Scientist: An arginine on a strand of ThiS, a thiamine biosynthesis protein from Deinococcus, meets both chains of this antibody Fv.

The target is: MNNQTSVPPQVKPHAINVQVRYPAAVEPYHDHLTPSTTVGELKTLVLQAFGLTDGAVEQTGTVTYDLIYNRTKLTDPNETLGRLVGDHPEVKMALAQVITQG

The starting Fv is: VH: EVQLQESGPSLVKPSQTLSLTCSVTGDSLSNALWNWIRKFPGNKLEYMGYIHSKGTIFYSPSLKSRISITRDTSKNQHYLQLNSVTSEDTATYYCASEDADSFTGLEYWGQGTTLTVSS VL: DIVMTQSHKFMSTSVGHRVSITCKASQDILSWLAWYQQKPGQSPKLLIYWYSNRYTGVPDRFTGSGSGTDFTLTISNVQSEDLADYFCQQDYKMPYTFGGGTKLEIK

In silico complex, binder last:
């Protein structure tokens, strides 16, 4: 028999307070996102909030952006926020512009 | 290790342009904000603005009509100009860097250079 | 501009004691708060970033705490070399702004 009286109070899935700084922006992007949010999904939200387009071809070359966490570029778009930060309620990242020619 | 050093005149007359240089040596940050801050007599710090490693600029609104921040990447130098100075611009001027890959504060500071505006 | 207020311009303490320096922001700055130490004749030095993270080389007797609008720098086991001005600074929104500073004196 399972003891149903020991079920703890239901706690909503916690949200992670996500903040992303970009040098040309006056203030950081911030939102509360679920731990299942992927790096790729976050990047899409961040670029949209800053009015930026990944892969735009400009006079200086092709412009892309990387999310940086703990001074390290995030390379796996399928990685989740939950796996990056575990149970921490907050994460801070940077957005870096990359220009590639040819 | 990044090292910063301010240079320029110590005395400027009212209505003239203040011009200062920040020289960067040591390991250079490829992605940084290169900031200017000043400290007034009476111990108040004021943020003036930055130039980013990629060339974008921010000026504090209180100074926007008078300030210019530029750089010469070949000399690894950043420049501050402040037009139409008055005695209220007398201060110690600092350049300072912030890593734009982390945004963990103003990490490296120059020694500061005191500039007096006097008739 | 976000106004940063340090309500005490001066604080006095003795070696080995504990002191807390407060800083209040005029709006929620989330956790984008730094503390700087400026000893006489020196440039400011970064102590704490993101309200509670010690910068490299900063002794663990320096502790940052707080959230939102109210922040505290606590110095435990104060040493004679801690004689300095202490400034808080928000880096949430441009322009960055600084508190008015708190001068710590050691008797």
């Amino acid at each position: 028999m399972n003891n149903q009286t020991s079920v703890p109070p239901q706690v909503k899935p916690h949200a992670i307070n996500v903040q992303v700084r970009y040098p040309a922006a006056v203030e950081p992007y911030h939102d509360h996102l679920t731990p299942s949010t992927t790096v790729g999904e976050l990047k899409t939200l961040v670029l949209q909030a800053f009015g930026l387009t990944d892969g735009a071809v400009e006079q200086t070359g092709t412009v892309t952006y990387d999310l940086i966490y703990n001074r390290t570029k995030l390379t796996d778009p399928n990685e989740t926020l939950g796996r990056l930060v575990g149970d921490h309620p907050e994460v801070k990242m940077a957005l870096a512009q990359v220009i590639t020619q040819g | 290790e990044v090292q910063l050093q301010e240079s320029g005149p110590s005395l400027v007359k009212p209505s003239q342009t203040l011009s200062l240089t920040c020289s960067v040596t040591g390991d250079s940050l490829s992605n940084a904000l290169w900031n200017w801050i000043r400290k007034f007599p009476g111990n108040k710090l004021e943020y003036m603005g930055y130039i980013h490693s990629k060339g974008t600029i921010f000026y504090s609104p209180s100074l926007k009509s008078r300030i210019s921040i530029t750089r010469d990447t070949s000399k690894n130098q950043h420049y501050l100009q402040l037009n139409s100075v008055t005695s209220e611009d007398t201060a110690t001027y600092y350049c300072a860097s912030e890593d734009a890959d982390s945004f963990t504060g103003l990490e490296y500071w120059g020694q500061g250079t005191t500039l007096t505006v006097s008739s | 501009d976000i106004v940063m207020t340090q309500s005490h311009k001066f604080m006095s303490t003795s070696v080995g004691h504990r002191v807390s320096i407060t800083c209040k922001a005029s709006q929620d700055i989330l956790s984008w708060l730094a503390w700087y130490q400026q000893k006489p004749g020196q440039s400011p030095k970064l102590l704490i970033y993101w309200y509670s993270n010690r910068y490299t080389g900063v002794p663990d007797r320096f502790t940052g705490s707080g959230s939102g609008t109210d922040f505290t720098l606590t110095i435990s086991n104060v040493q004679s070399e801690d004689l300095a001005d202490y400034f808080c600074q928000q880096d949430y929104k441009m322009p960055y702004t600084f508190g008015g500073g708190t001068k710590l004196e050691i008797k």

What surrounds that arginine?

Colleague: It is target R21, numbering sequentially along each chain, with HC and LC marking the antibody's heavy and light chains. HC F103 and LC W32 rest against it, while LC Y96 and the backbone of LC D91 hydrogen bond to it. Beside it, a target loop runs from P23 to P28. These structures and all effects on binding are computed, and none has been checked by experiment. Each candidate is compared with the template, meaning the best design so far.

Scientist: What does LC Y92I do, in CDR-L3?

Colleague: It is expected to hurt badly. The tyrosine hydrogen bonds to target E27 and lies against target P28. Isoleucine has neither a hydroxyl nor a flat ring to lay on a proline, which may explain the loss, although this candidate has no reliable pose to inspect.

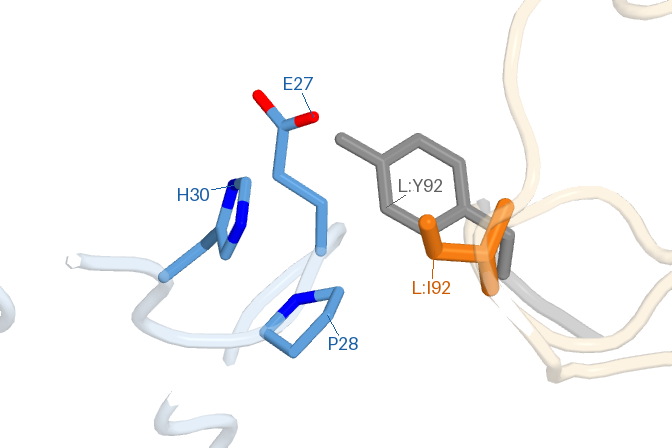
LC Y92I is shown near target E27, P28 and H30, with the old side chain gray, the new one orange and target residues blue. The close-ups each come from a single predicted structure, whose polar contacts are dashed; the text goes by what most predictions agree on, which may be fewer bonds.

Scientist: How about LC W50E, in CDR-L2?

Colleague: That is a far poorer predicted binder. The tryptophan sits against target K92. A glutamate might seem a natural partner for lysine, but no dependable arrangement emerges for it. My inference is that the broad ring suits the lysine's long hydrocarbon stem better than a small charged group does.

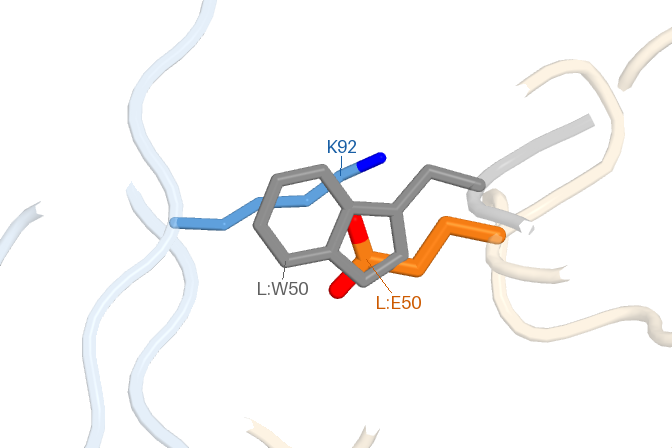
LC W50E is shown beside target K92.

Scientist: And HC A100P, in CDR-H3?

Colleague: The calculation strongly disfavors it. The alanine only grazes target P23 and A94, and the proline candidate cannot be placed with confidence, so contacts explain little. Proline restricts the backbone and removes an amide hydrogen, which could disturb the shape of this loop.

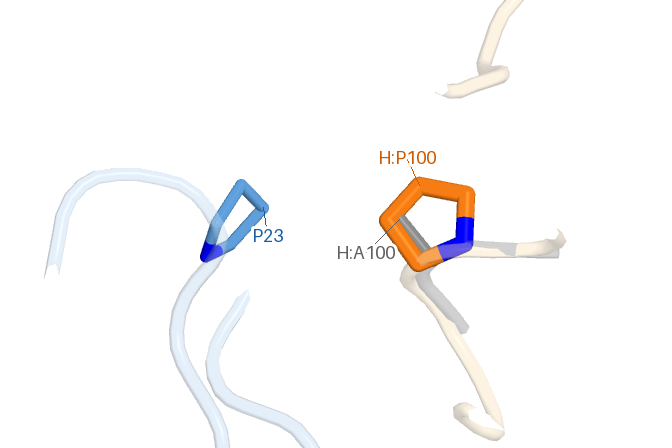
HC A100P appears with target P23.

Scientist: What happens with HC F103T, further along that loop?

Colleague: Predicted binding is much poorer. The phenylalanine spans target R21, P23 and A94, linking the strands with the neighboring loop. Where threonine would sit is uncertain, but such a short, partly polar side chain probably cannot cover that surface.

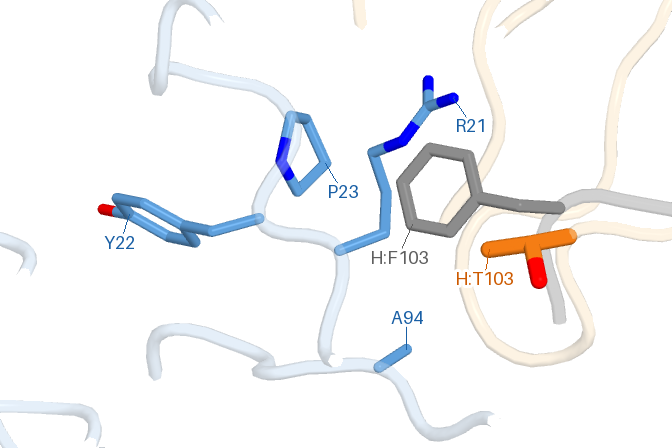
HC F103T is drawn among target R21, Y22, P23 and A94.

Scientist: How does HC L33F fare, in CDR-H1?

Colleague: It is expected to hurt a great deal. The leucine rests on target P23, whereas the phenylalanine candidate yields no trustworthy pose. Aromatic rings often pair well with proline, so I suspect that this particular space does not accommodate the larger, more rigid group.

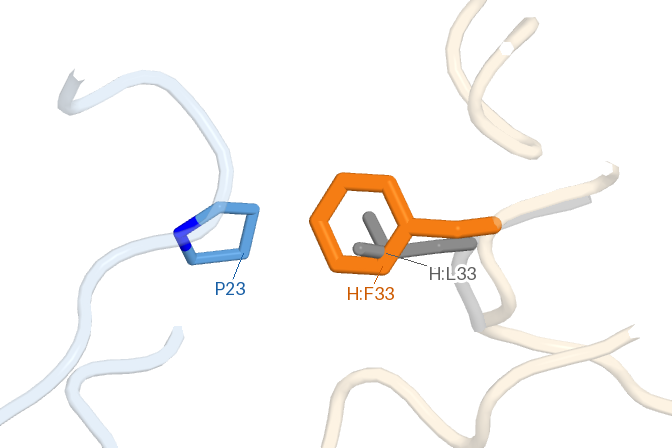
HC L33F is shown next to target P23.

Scientist: Back in CDR-H3, what about HC A100S?

Colleague: It is heavily disfavored by the calculation. Alanine's faint contact with target P23 and A94 hardly accounts for that, and the serine's placement is unresolved. Since both proline and serine fare badly, the position may need a small nonpolar side chain on an ordinary backbone.

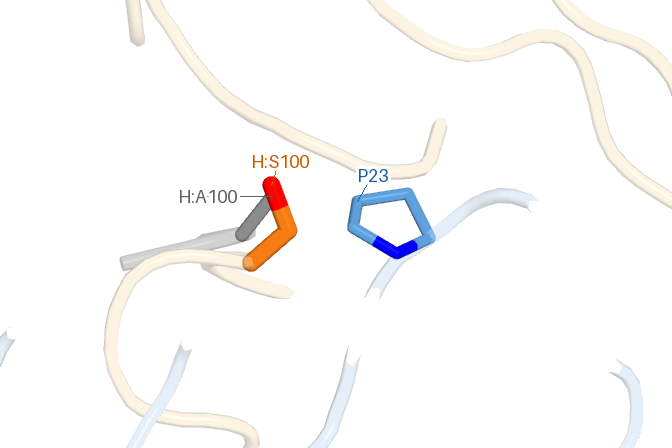
HC A100S appears beside target P23.

Scientist: What comes of LC K93N, in CDR-L3?

Colleague: It gives a much poorer predicted binder, so the starting design is still the template. The lysine lies along target V26 and E27, while the asparagine's contacts cannot be read reliably. Asparagine is shorter and neutral, so it may lose both reach and a general attraction to the glutamate.

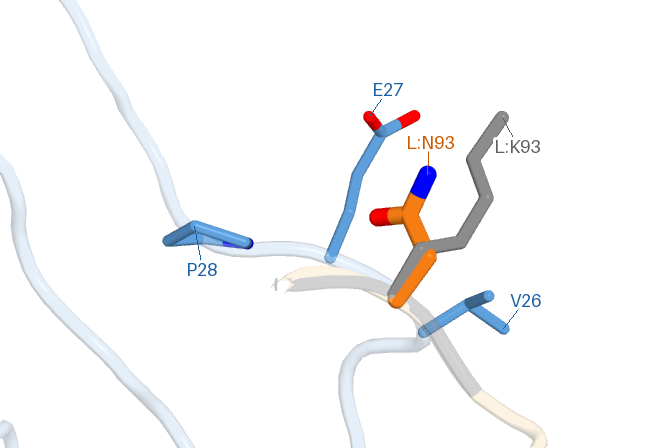
LC K93N is laid onto the earlier design's pose, with target V26, E27 and P28.

Scientist: And HC K54Q, in CDR-H2?

Colleague: That replacement is expected to help, and the candidate becomes the template. The lysine scarcely reaches target Q97, but glutamine hydrogen bonds to that residue's backbone. A neutral amide can donate or accept a hydrogen bond, which plausibly suits an exposed stretch of backbone. Elsewhere, LC Y96 settles against target R21, and LC K93 loses its packing with target E27.

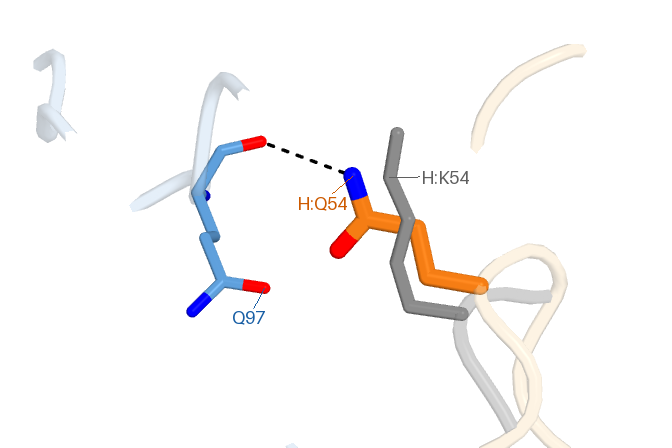
HC K54Q is shown with target Q97.

Scientist: What does HC D99Q do, in CDR-H3?

Colleague: The calculation disfavors it. The aspartate forms a salt bridge with target R71, whereas glutamine only brushes that arginine. The negative charge appears to be the useful feature, and a polar but neutral side chain does not stand in for it.

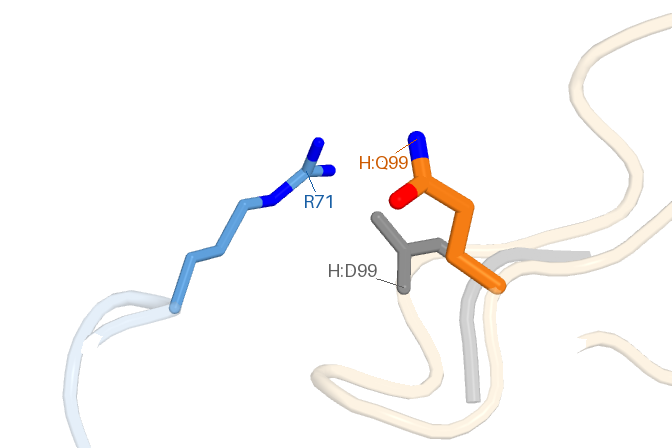
HC D99Q is drawn beside target R71.

Scientist: How about HC F103D, in the same loop?

Colleague: It is expected to hurt severely. The ring's packing across target R21, P23 and A94 gives way to contact with target K92, including a backbone hydrogen bond. Meanwhile LC S31 loses its hydrogen bond to that lysine, and LC Y96 no longer lies against target R21. The new polar contact seems a poor exchange for the aromatic cover.

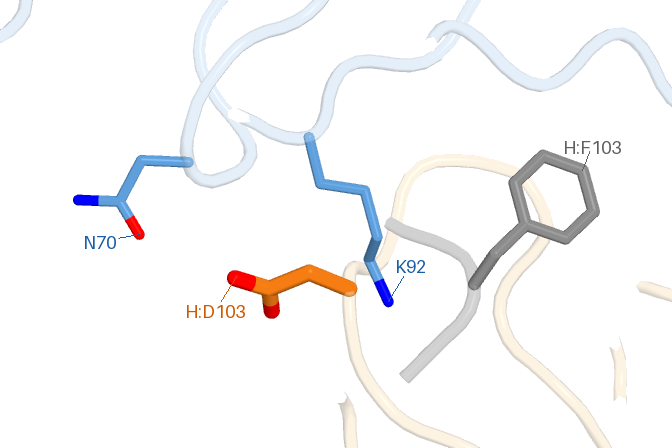
HC F103D is shown near target N70 and K92, with the old binder laid onto the new pose.

Scientist: And nearby, HC D101L?

Colleague: This is a better predicted binder, and it takes over as the template, keeping HC K54Q. In the preceding template, the aspartate only skims target I68, R71, A94 and A96. Leucine nestles against target I68. That patch is largely nonpolar, so a hydrocarbon side chain probably suits it better than a carboxylate that makes no salt bridge to the arginine.

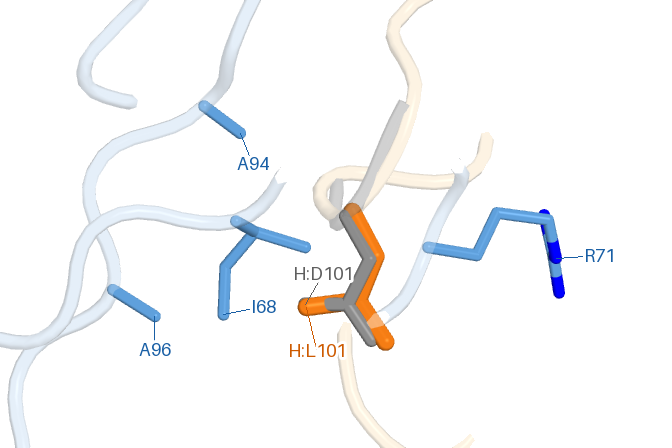
HC D101L appears among target I68, R71, A94 and A96.

Scientist: What is the result for HC F103G?

Colleague: It is strongly disfavored by the calculation, with no convincing pose. Glycine leaves no side chain to cover target R21, P23 and A94. Taken with threonine and aspartate, this suggests a need for a large nonpolar surface, though none of these candidates tests whether another bulky residue would serve.

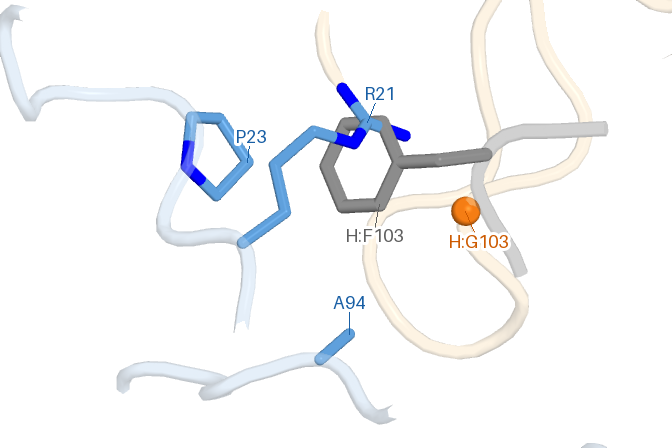
HC F103G is drawn with target R21, P23 and A94.

Scientist: What about HC F58L, in CDR-H2?

Colleague: The calculation favors it, so it joins HC K54Q and HC D101L in the template. The phenylalanine has no consistent contact with the target, yet the smaller leucine meets target V26. Around it, HC L33 regains the packing on target P23 seen at the start, HC T56 comes against target A24, and HC E98 forms a salt bridge with target R21, while LC K93 loses contact with target V26. Leucine may let the heavy chain seat more closely, so the benefit could extend beyond its own contact.

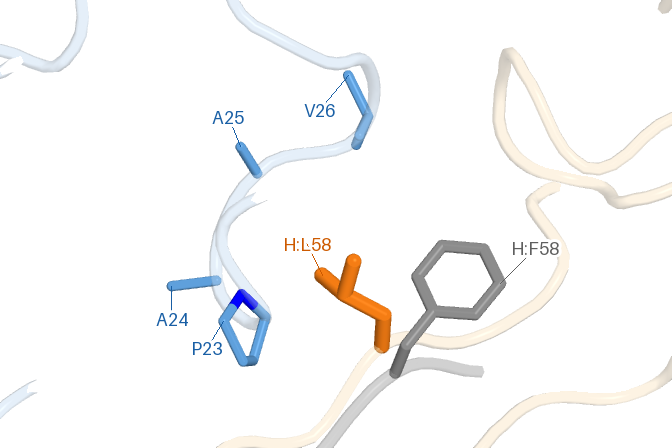
HC F58L is shown alongside target P23, A24, A25 and V26.

Scientist: How does HC G55T fare, in that same loop?

Colleague: Predicted binding is about the same, and the template stays. Neither glycine nor threonine holds a contact with the target. HC T56 gains packing with target P23 and HC L58 with target A24, but HC Q54 loses its hydrogen bond to the backbone of target Q97. Those shifts may roughly cancel.

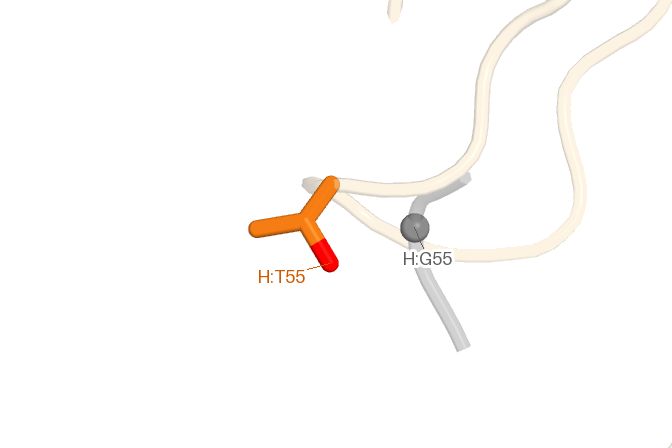
HC G55T is shown with the old binder laid onto the new pose and no target residue close enough to draw.

Scientist: And HC S53D, also in CDR-H2?

Colleague: It is expected to make little difference and is not carried forward. Neither serine nor aspartate engages the target in a sustained way, so the added charge presumably has no partner to attract or repel.

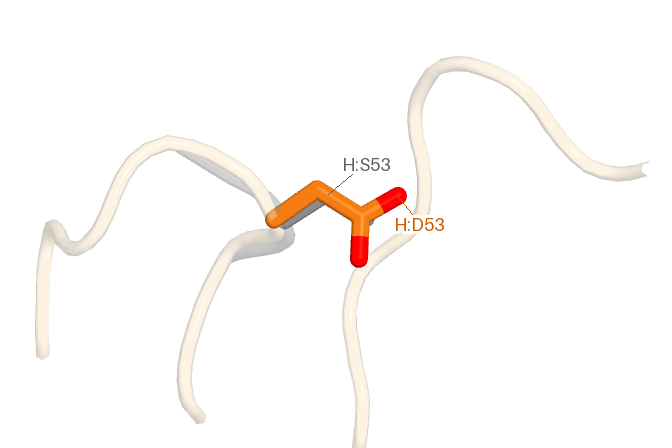
HC S53D appears with no target residue near enough to draw.

Scientist: What does HC Y50G do, at the start of that loop?

Colleague: It makes a poorer predicted binder. The tyrosine hydrogen bonds to the backbone of target P23, and glycine keeps no stable contact. The packing of HC L33 on target P23 and HC L58 on target V26 also goes, as does the salt bridge from HC E98 to target R21. The tyrosine therefore seems to support its neighbors as well as making its own bond.

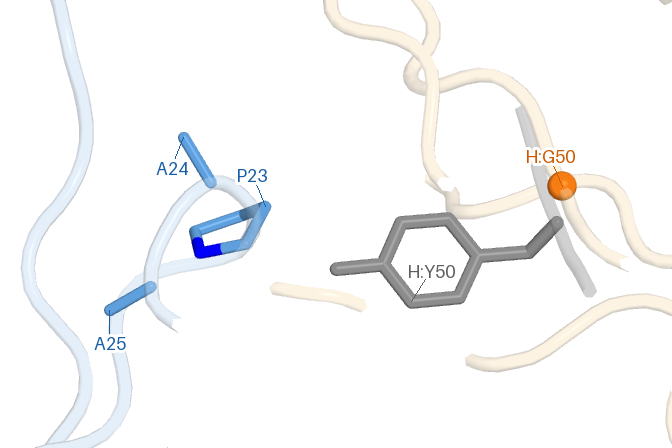
HC Y50G is drawn near target P23, A24 and A25.

Scientist: Which design comes out best overall?

Colleague: The one carrying HC K54Q, HC F58L and HC D101L, with the light chain unchanged. It is a far better predicted binder than the start, and its interface is modeled with confidence.

Its sequence is: VH: EVQLQESGPSLVKPSQTLSLTCSVTGDSLSNALWNWIRKFPGNKLEYMGYIHSQGTILYSPSLKSRISITRDTSKNQHYLQLNSVTSEDTATYYCASEDALSFTGLEYWGQGTTLTVSS VL: DIVMTQSHKFMSTSVGHRVSITCKASQDILSWLAWYQQKPGQSPKLLIYWYSNRYTGVPDRFTGSGSGTDFTLTISNVQSEDLADYFCQQDYKMPYTFGGGTKLEIK

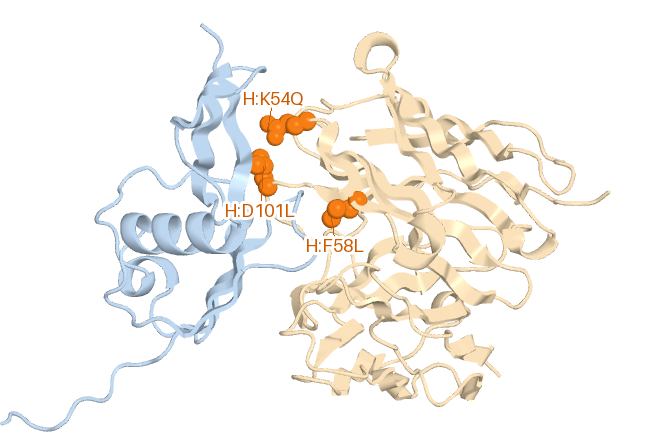
The whole final complex is shown with the target pale blue, the binder pale orange and the side chains that differ from the start as orange spheres.

Scientist: So what does this target want from a binder?

Colleague: The predictions favor aromatic cover at the center: HC F103 across target R21, P23 and A94, LC W50 against target K92, and LC Y92 at target E27 and P28. In the final model, target R21 also meets LC W32 and forms salt bridges with HC E98 and LC D91, though no replacement tests those positions.

Around that center, they favor leucines at HC 33, 58 and 101 for target P23, V26 and I68, respectively. The preferred polar residues have specific partners: HC D99 pairs with target R71, LC K93 lies along target E27, and HC Y50 and HC Q54 hydrogen bond to the target backbone at P23 and Q97.

The calculations argue against swapping the contacting aromatics for smaller residues, neutralizing HC D99, putting asparagine at LC 93, enlarging HC L33 to phenylalanine, or replacing HC A100 with proline or serine. Adding an acid is not favored merely because a basic target residue is close, and where an acid lies idle beside a nonpolar patch, a fitting hydrophobic side chain is expected to do better.